The target is a cyclase/dehydrase from Gammaproteobacteria, possibly a single domain of it: MRTISHSTSLRAEPDRVFELLSHVPNFVDLCDHVEHIERLGDDCYRWTIRAAGMRMGFDVEVCSAIAPEHFAWRSIRGIHNRGSYRLTPDGEGHTRVDFELEYKLNPILDAAVRRVAQSLVERVSGQLMDRAQQRLDAQAPRA

The starting nanobody, numbered sequentially along the chain, is: QVQLQESGGGLVQAGGSLRLSCAASGNSFSDYFVGWYRQAPGKEREFVAAILATGATVYADSVKGRFTISRDNAKNTVYLQMNSLKPEDTAVYYCASAFGMYWGQGTQVTVSS

Modelled complex:
């Protein structure tokens, strides 16, 4: 099991950050590597991602959604994974986002793709947070 | 969706060769990770070989130098050439894509001593 985690700060209140990040279809627009998300049920989604010349898939079930502070999922098919976002106020209209992802590949495949996976997660996390901030800025009240 | 069908299994004497095929129908799988797995009776399914969309190949240590994985994108087919077969290679061989999202039905390979 490999664990990836990072923290960032977004300029918006926690309830707005939670609304953005807990609506799973939003991720198609937040990350270029997300090719498609299909809703299978109320809390279940099929993800298709493309990275490093590979198309990969997994089905996830939302297992916790406690607005505005916590959102978590676990895989039910495909790449074994689970993860969460934890949101806390970060002062002056900012929200700290603590992201955690665990995943497991066959040991031979993990060794073959390790360098690619690490670099990919770093780029995806940066792009996702940049676009999340842009979208939150665009939706901010103007009065 | 993607449907996978294996073929080419059978009975062969030790030292012999077989070529397995994994044909896809539906969406093209040229951009997918495609792997071969095998399962002997009473054992867990184990990884055998994979070919990445880039063309790079990965093999389990137990089959390196004896098995070769290849891909024909025009036919939506992945091949596993199995040479120098040993009785311990006896198993049901499965084709899989998308890191286990799609699986074939399996094809039996039996290697007699």
């Amino acid at each position: 099991m490999r664990t990836i985690s990072h923290s960032t700060s977004l300029r918006a209140e926690p309830d707005r950050v939670f609304e953005l990040l807990s609506h799973v279809p939003n991720f198609v627009d937040l990350c270029d590597h997300v090719e498609h998300i299909e809703r299978l049920g109320d809390d279940c989604y099929r993800w298709t991602i493309r990275a490093a010349g590979m198309r990969m898939g997994f089905d996830v079930e939302v297992c916790s959604a406690i607005a505005p502070e916590h959102f978590a999922w676990r895989s039910i098919r495909g790449i074994h994974n689970r993860g969460s976002y934890r949101l806390t106020p970060d002062g002056e209209g900012h929200t700290r986002v603590d992201f955690e992802l665990e995943y497991k590949l066959n040991p031979i495949l993990d060794a073959a793709v390790r360098r690619v996976a690490q670099s990919l997660v770093e780029r995806v996390s940066g792009q996702l947070m940049d676009r999340a901030q842009q979208r939150l800025d665009a939706q901010a009240p103007r009065a | 969706q993607v449907q996978l069908q294996e073929s080419g299994g059978g009975l062969v004497q030790a030292g012999g060769s077989l070529r397995l095929s994994c044909a896809a129908s539906g969406n093209s799988f040229s951009d997918y990770f495609v792997g071969w797995y095998r399962q002997a009776p009473g054992k867990e399914r184990e990884f055998v070989a994979a070919i990445l969309a880039t063309g790079a190949t990965v093999y389990a240590d137990s089959v390196k130098g004896r098995f070769t994985i290849s891909r024909d994108n025009a036919k939506n087919t992945v091949y596993l050439q199995m040479n120098s077969l040993k009785p311990e290679d006896t198993a049901v061989y499965y084709c899989a894509s998308a890191f286990g999202m799609y699986w074939g039905q399996g094809t039996q390979v039996t290697v007699s001593s």

All the structures and outcomes described here are computed predictions, and none has been measured.

The first step, Y32L in CDR1, leaves predicted affinity about the same. Tyrosine and leucine both rest against the target's R55, which suggests that this contact needs neither the ring nor the hydroxyl. The starting design remains the template.

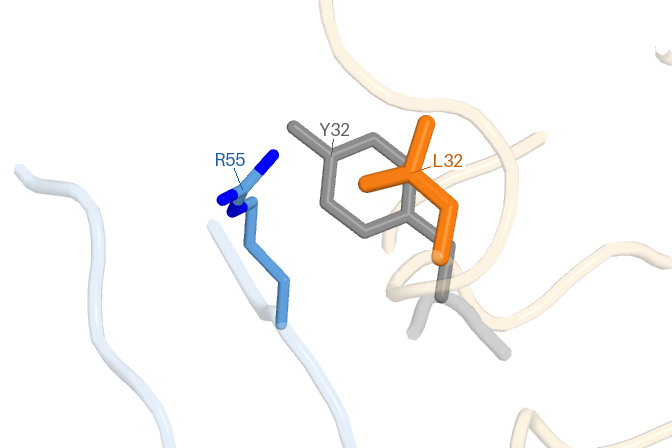
Y32L beside target R55, with the old side chain in gray, the new one in orange and target residues in blue. Dashes in these pictures mark polar contacts in a single prediction; the text follows the consensus of the predictions, so the two can differ.

With M101L in CDR3, the design ranks higher. The methionine lies across target R46, G57, F58, D59 and R77, with a backbone hydrogen bond to R77. Leucine keeps all of this except the D59 contact, while elsewhere the binder's V58 lets go of target I108. Since contacts are only lost, they do not explain the gain, though a less flexible side chain of similar size may be cheaper to order against these strands. M101L enters the template.

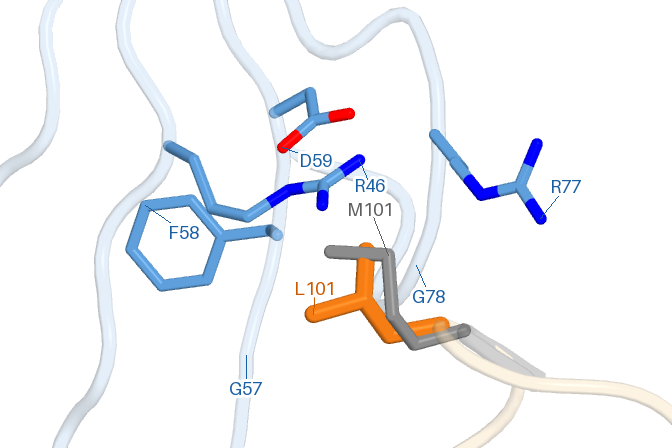
M101L among target R46, G57, F58, D59, R77 and G78.

S28D and L101N together lower predicted affinity sharply, and the variant has no reliable binding pose. The binder's S28, in CDR1, has no stable contact to lose, whereas L101 is well engaged. A polar amide in place of that leucine is the likelier culprit, but the pair cannot be separated here. Neither is kept.

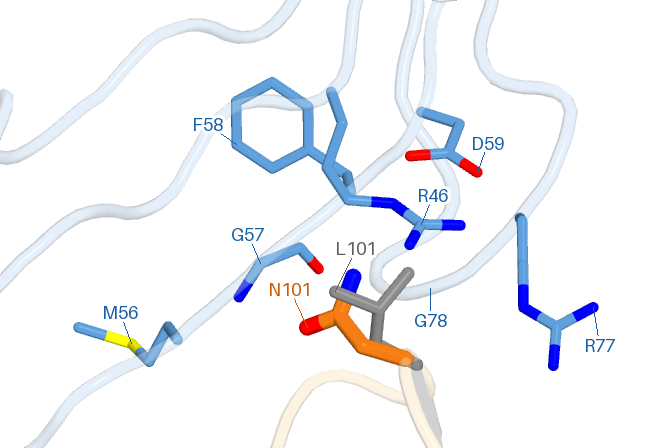
L101N laid onto the template's pose, near target R46, G57, F58 and R77.

S28T on its own ranks level with the template. Neither serine nor threonine engages the target consistently, so the extra methyl has little to act on, and the serine stays.

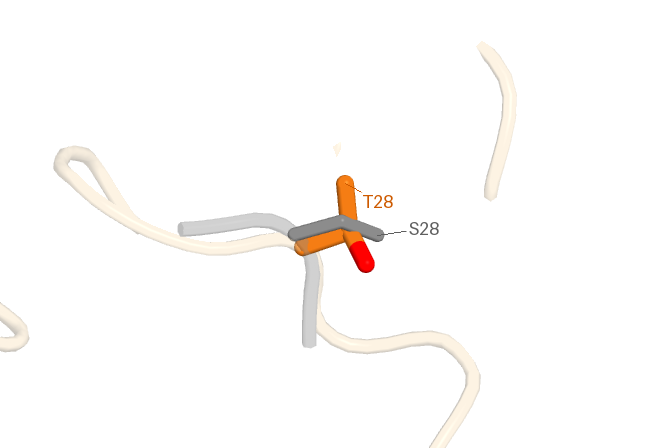
S28T, with no target residue close enough to be drawn.

Predicted affinity increases with F33P in CDR1. The phenylalanine leans on L109 in the target's helix, while the proline sits against target M54 on a strand, and the binder's V58 regains its contact with target I108. Removing the large ring may let the surfaces settle together differently, and proline may also steady the loop. The template takes on F33P.

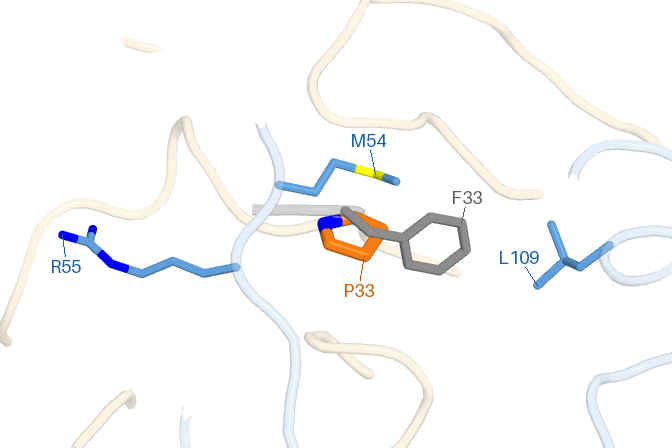
F33P with target M54, R55 and L109.

Next, P33N combined with A98G in CDR3 ranks lower. Asparagine still reaches target M54, but offers a polar group to a nonpolar side chain. At binder position 98, alanine's packing against target M56 gives way to a glycine that only grazes R55, M56, G57, G78 and I79. Both substitutions also free up the backbone. Either could be responsible, and the template is unchanged.

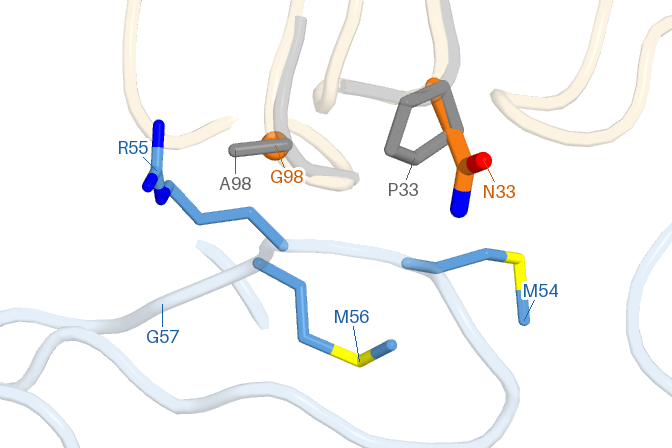
A98G and P33N near target M54, R55, M56 and G57.

The CDR3 pair F99V and G100D raises predicted affinity. Valine does what the phenylalanine did with less bulk, contacting target M56, I79 and L109 and keeping the main-chain hydrogen bond with I79. Aspartate preserves the glycine's main-chain bond with target G78, now packs against that residue, and adds a hydrogen bond to target N106.

The contacts with the target's helix shift too. Binder P33 and A50 pick up I108, V58 loses it, and framework F47 trades I108 and L109 for P107. The new hydrogen bond is an attractive explanation, but the credit belongs to the pair, and both go into the template.

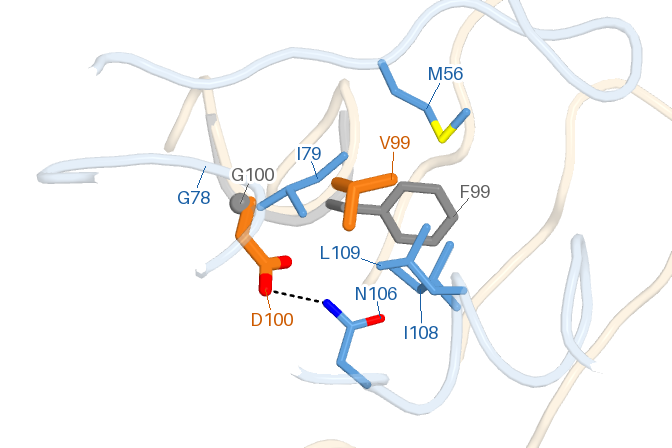
F99V and G100D with target M56, G78, I79, N106, I108 and L109.

When A53W in CDR2 is paired with D100V, the design ranks far lower and cannot be placed on the target with confidence. Tryptophan may be too large where alanine sits against target M54, and a valine side chain cannot make the aspartate's hydrogen bond to target N106. Either would be a plausible cause, and both are discarded.

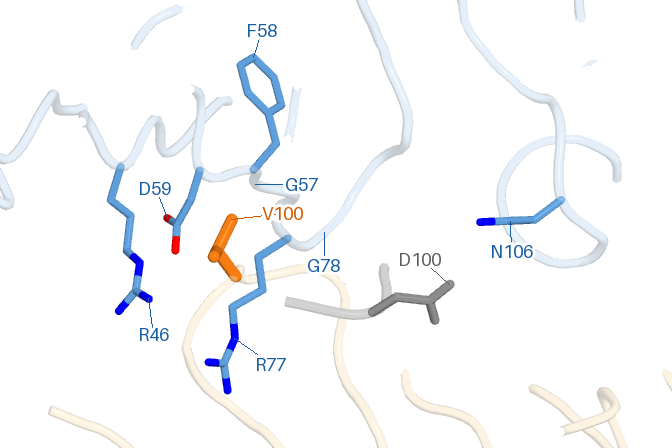
D100V laid onto the template's pose, with target residues including R77, G78 and N106.

V99E alone causes a large decrease in predicted affinity, again without a dependable pose. In the template, this valine is surrounded by target M56, I79 and L109. Phenylalanine and valine both suit that hydrophobic patch, whereas a carboxylate would presumably have to shed water with no countercharge to repay it. Valine is retained.

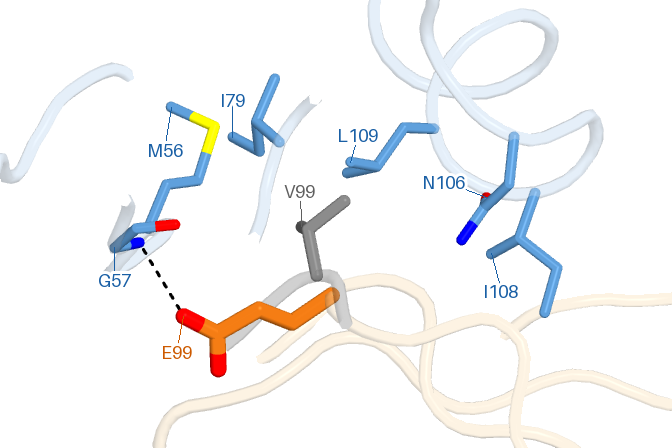
V99E near target M56, G57, I79, N106, I108 and L109.

Y102H, in CDR3, also ranks far below the template and leaves the binding mode uncertain. The tyrosine only brushes target R46, so the contacts do not account for a loss of this size. It may help hold CDR3 in shape, but that is conjecture. The substitution is dropped.

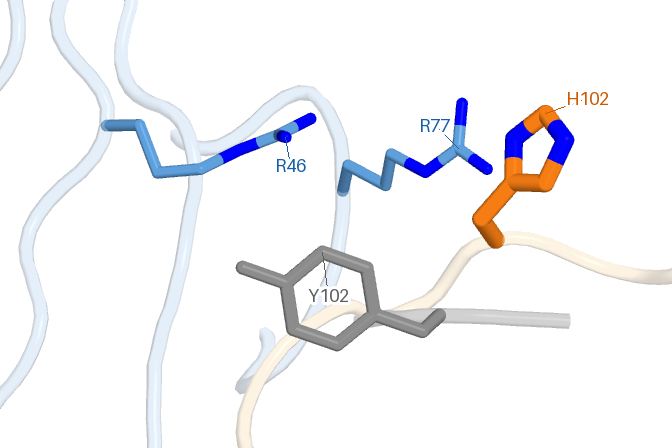
Y102H laid onto the template's pose, beside target R46 and R77.

For D31A in CDR1 together with Y102L, predicted affinity falls steeply and no convincing complex emerges. The binder's D31 forms a salt bridge with target R50, lies against R55 and hydrogen bonds with the R55 main chain. Alanine removes the charge that complements this basic spot. However, replacing Y102 was enough to cause a large loss in the previous step, so this one cannot be pinned on D31A. The template keeps both residues.

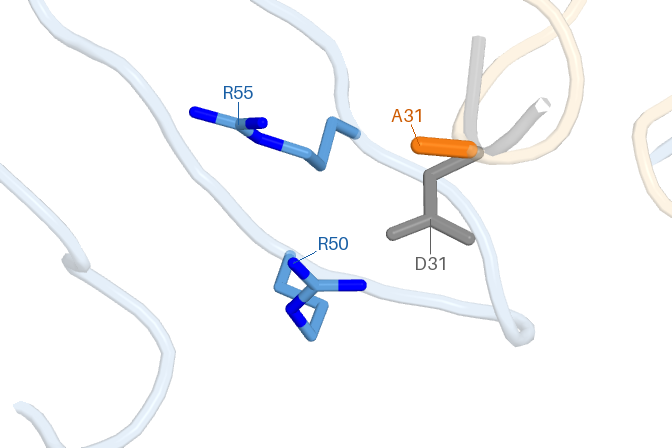
D31A laid onto the template's pose, facing target R50 and R55.

The step combining L101T and Y102N ranks much lower, with no trustworthy pose. It removes both the leucine that covers target R46, G57, F58, R77 and G78 and the neighboring tyrosine. Two smaller, polar residues probably cover this surface poorly, and neither is carried forward.

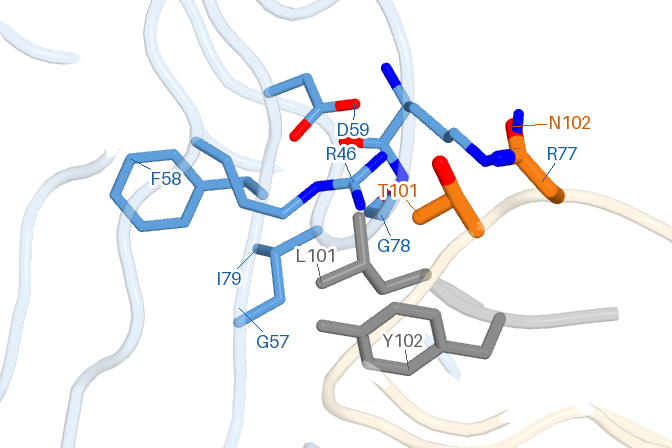
L101T and Y102N laid onto the template's pose, near target R46, G57, F58, R77 and G78.

Made by itself, L101T still decreases predicted affinity greatly and leaves the pose unresolved, so this substitution is sufficient for a large loss. Threonine is shorter, more polar and branched right next to the backbone. Taken with the methionine, leucine and asparagine variants, this suggests that the site needs a nonpolar side chain long enough to reach across the target's strands. L101 stays.

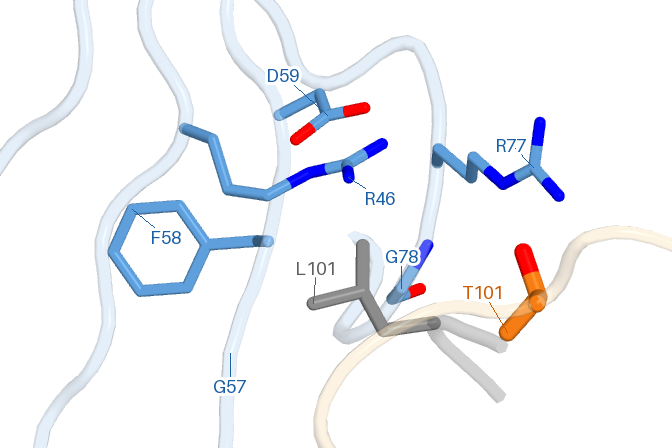
L101T laid onto the template's pose, near target R46, G57, F58, D59, R77 and G78.

A56K in CDR2, made with A98G, ranks higher than the template. The binder's A56 has no lasting contact, but lysine reaches the target's helix and hydrogen bonds to the backbone of A111. G98 gives up alanine's packing on target M56 while keeping the main-chain bond with target G57. The lysine supplies the visible gain, although neither substitution is tested alone. A98G has now appeared in both a lower-ranked and a higher-ranked pair, so its own effect is unclear. Both join the template.

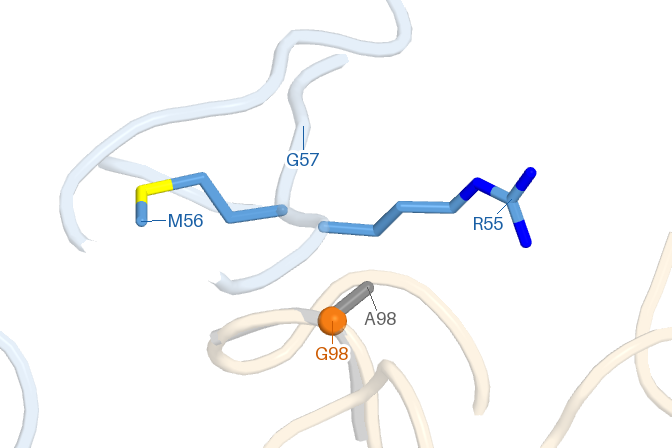
A98G alongside target R55, M56 and G57.

Predicted affinity drops a long way with L52N in CDR2. The leucine bridges target M54 on the strand and A111 and A112 on the helix, whereas asparagine makes only a glancing contact with M54. The binder also loses the contact of A53 with target M54 and the bond from K56 to target A111. The leucine therefore seems to seat this whole part of CDR2, and it is kept.

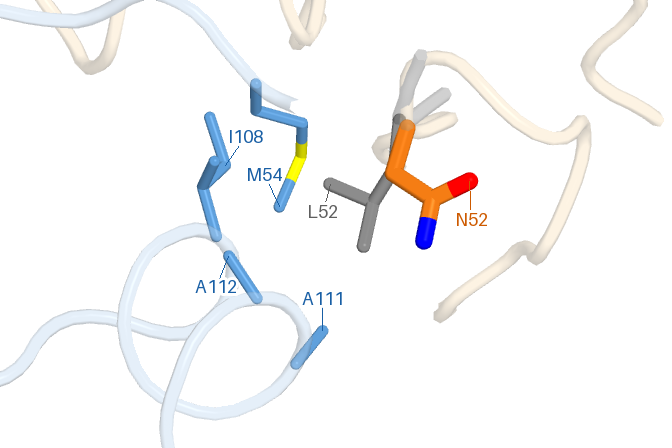
L52N with target M54, I108, A111 and A112.

P33V with L52F ranks far lower as well. Valine touches target M54 and I108 just as proline does, and phenylalanine keeps the leucine's partners and adds I108. The only contact lost is between binder A53 and target M54, which hardly explains so large a decrease. The larger ring may crowd the site, or CDR1 may miss proline's rigidity. The template stands.

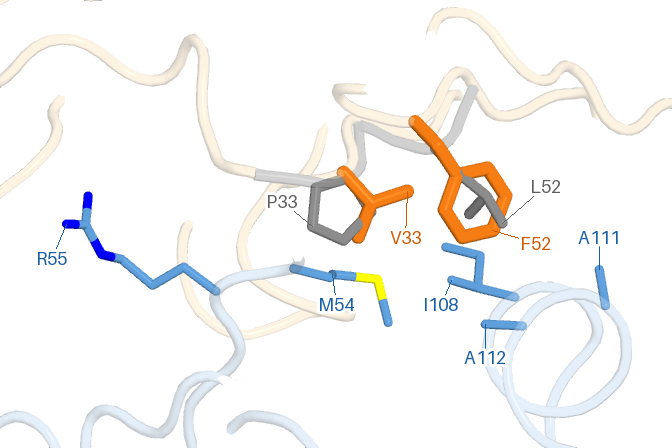
L52F and P33V among target M54, R55, I108, A111 and A112.

With P33N and D100G, predicted affinity decreases heavily and the pose becomes unreliable. Asparagine puts a polar group where proline meets target M54 and I108, and glycine removes the side chain that bonds to target N106. Both loops probably become more flexible too. The two effects cannot be told apart, and neither substitution is adopted.

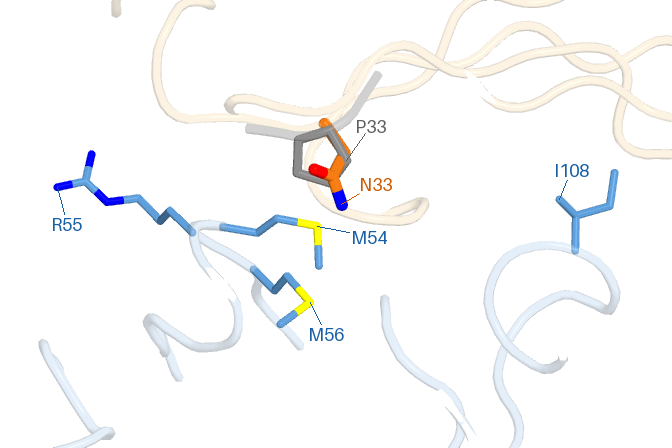
P33N near target M54, R55, M56 and I108.

The best design carries F33P, A56K, A98G, F99V, G100D and M101L. It ranks far higher than the starting nanobody and has a confidently predicted interface. Its sequence is: QVQLQESGGGLVQAGGSLRLSCAASGNSFSDYPVGWYRQAPGKEREFVAAILATGKTVYADSVKGRFTISRDNAKNTVYLQMNSLKPEDTAVYYCASGVDLYWGQGTQVTVSS

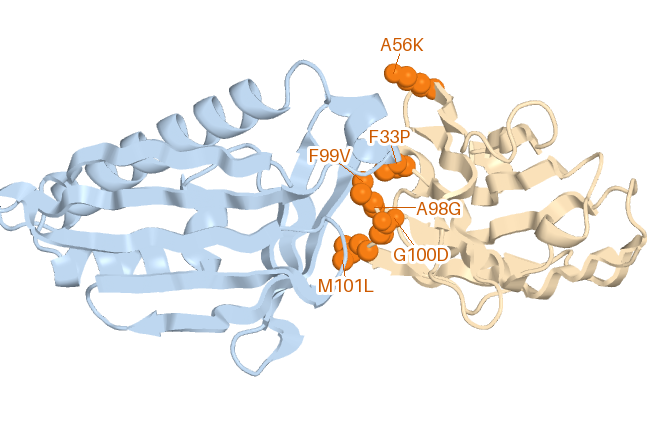
The final complex, with the target in pale blue, the binder in pale orange and the side chains that differ from the start as orange spheres.

For this target, the predictions favor a CDR3 whose main chain, from positions 98 to 101, hydrogen bonds to target G57, I79, G78 and R77. Binder position 99 needs a hydrophobic residue for target M56, I79 and L109, and position 101 does best with leucine over target R46, F58 and R77. Position 52 likewise suits leucine, spanning target M54 and the helix, and position 33 favors proline over phenylalanine. Tyrosine is worth keeping at 102 despite its modest contact with target R46.

Around these, the favored design places D31 against target R50 and R55, D100 at target N106 and K56 at the backbone of target A111, though none of these polar contacts is tested in isolation. Positions 28 and 32 tolerate the conservative changes tried. The predictions argue most clearly against a charge at 99, short polar side chains at 52 and 101, and histidine at 102. Paired substitutions also suggest caution about extra bulk at 52 and 53, and about giving up P33 or D100.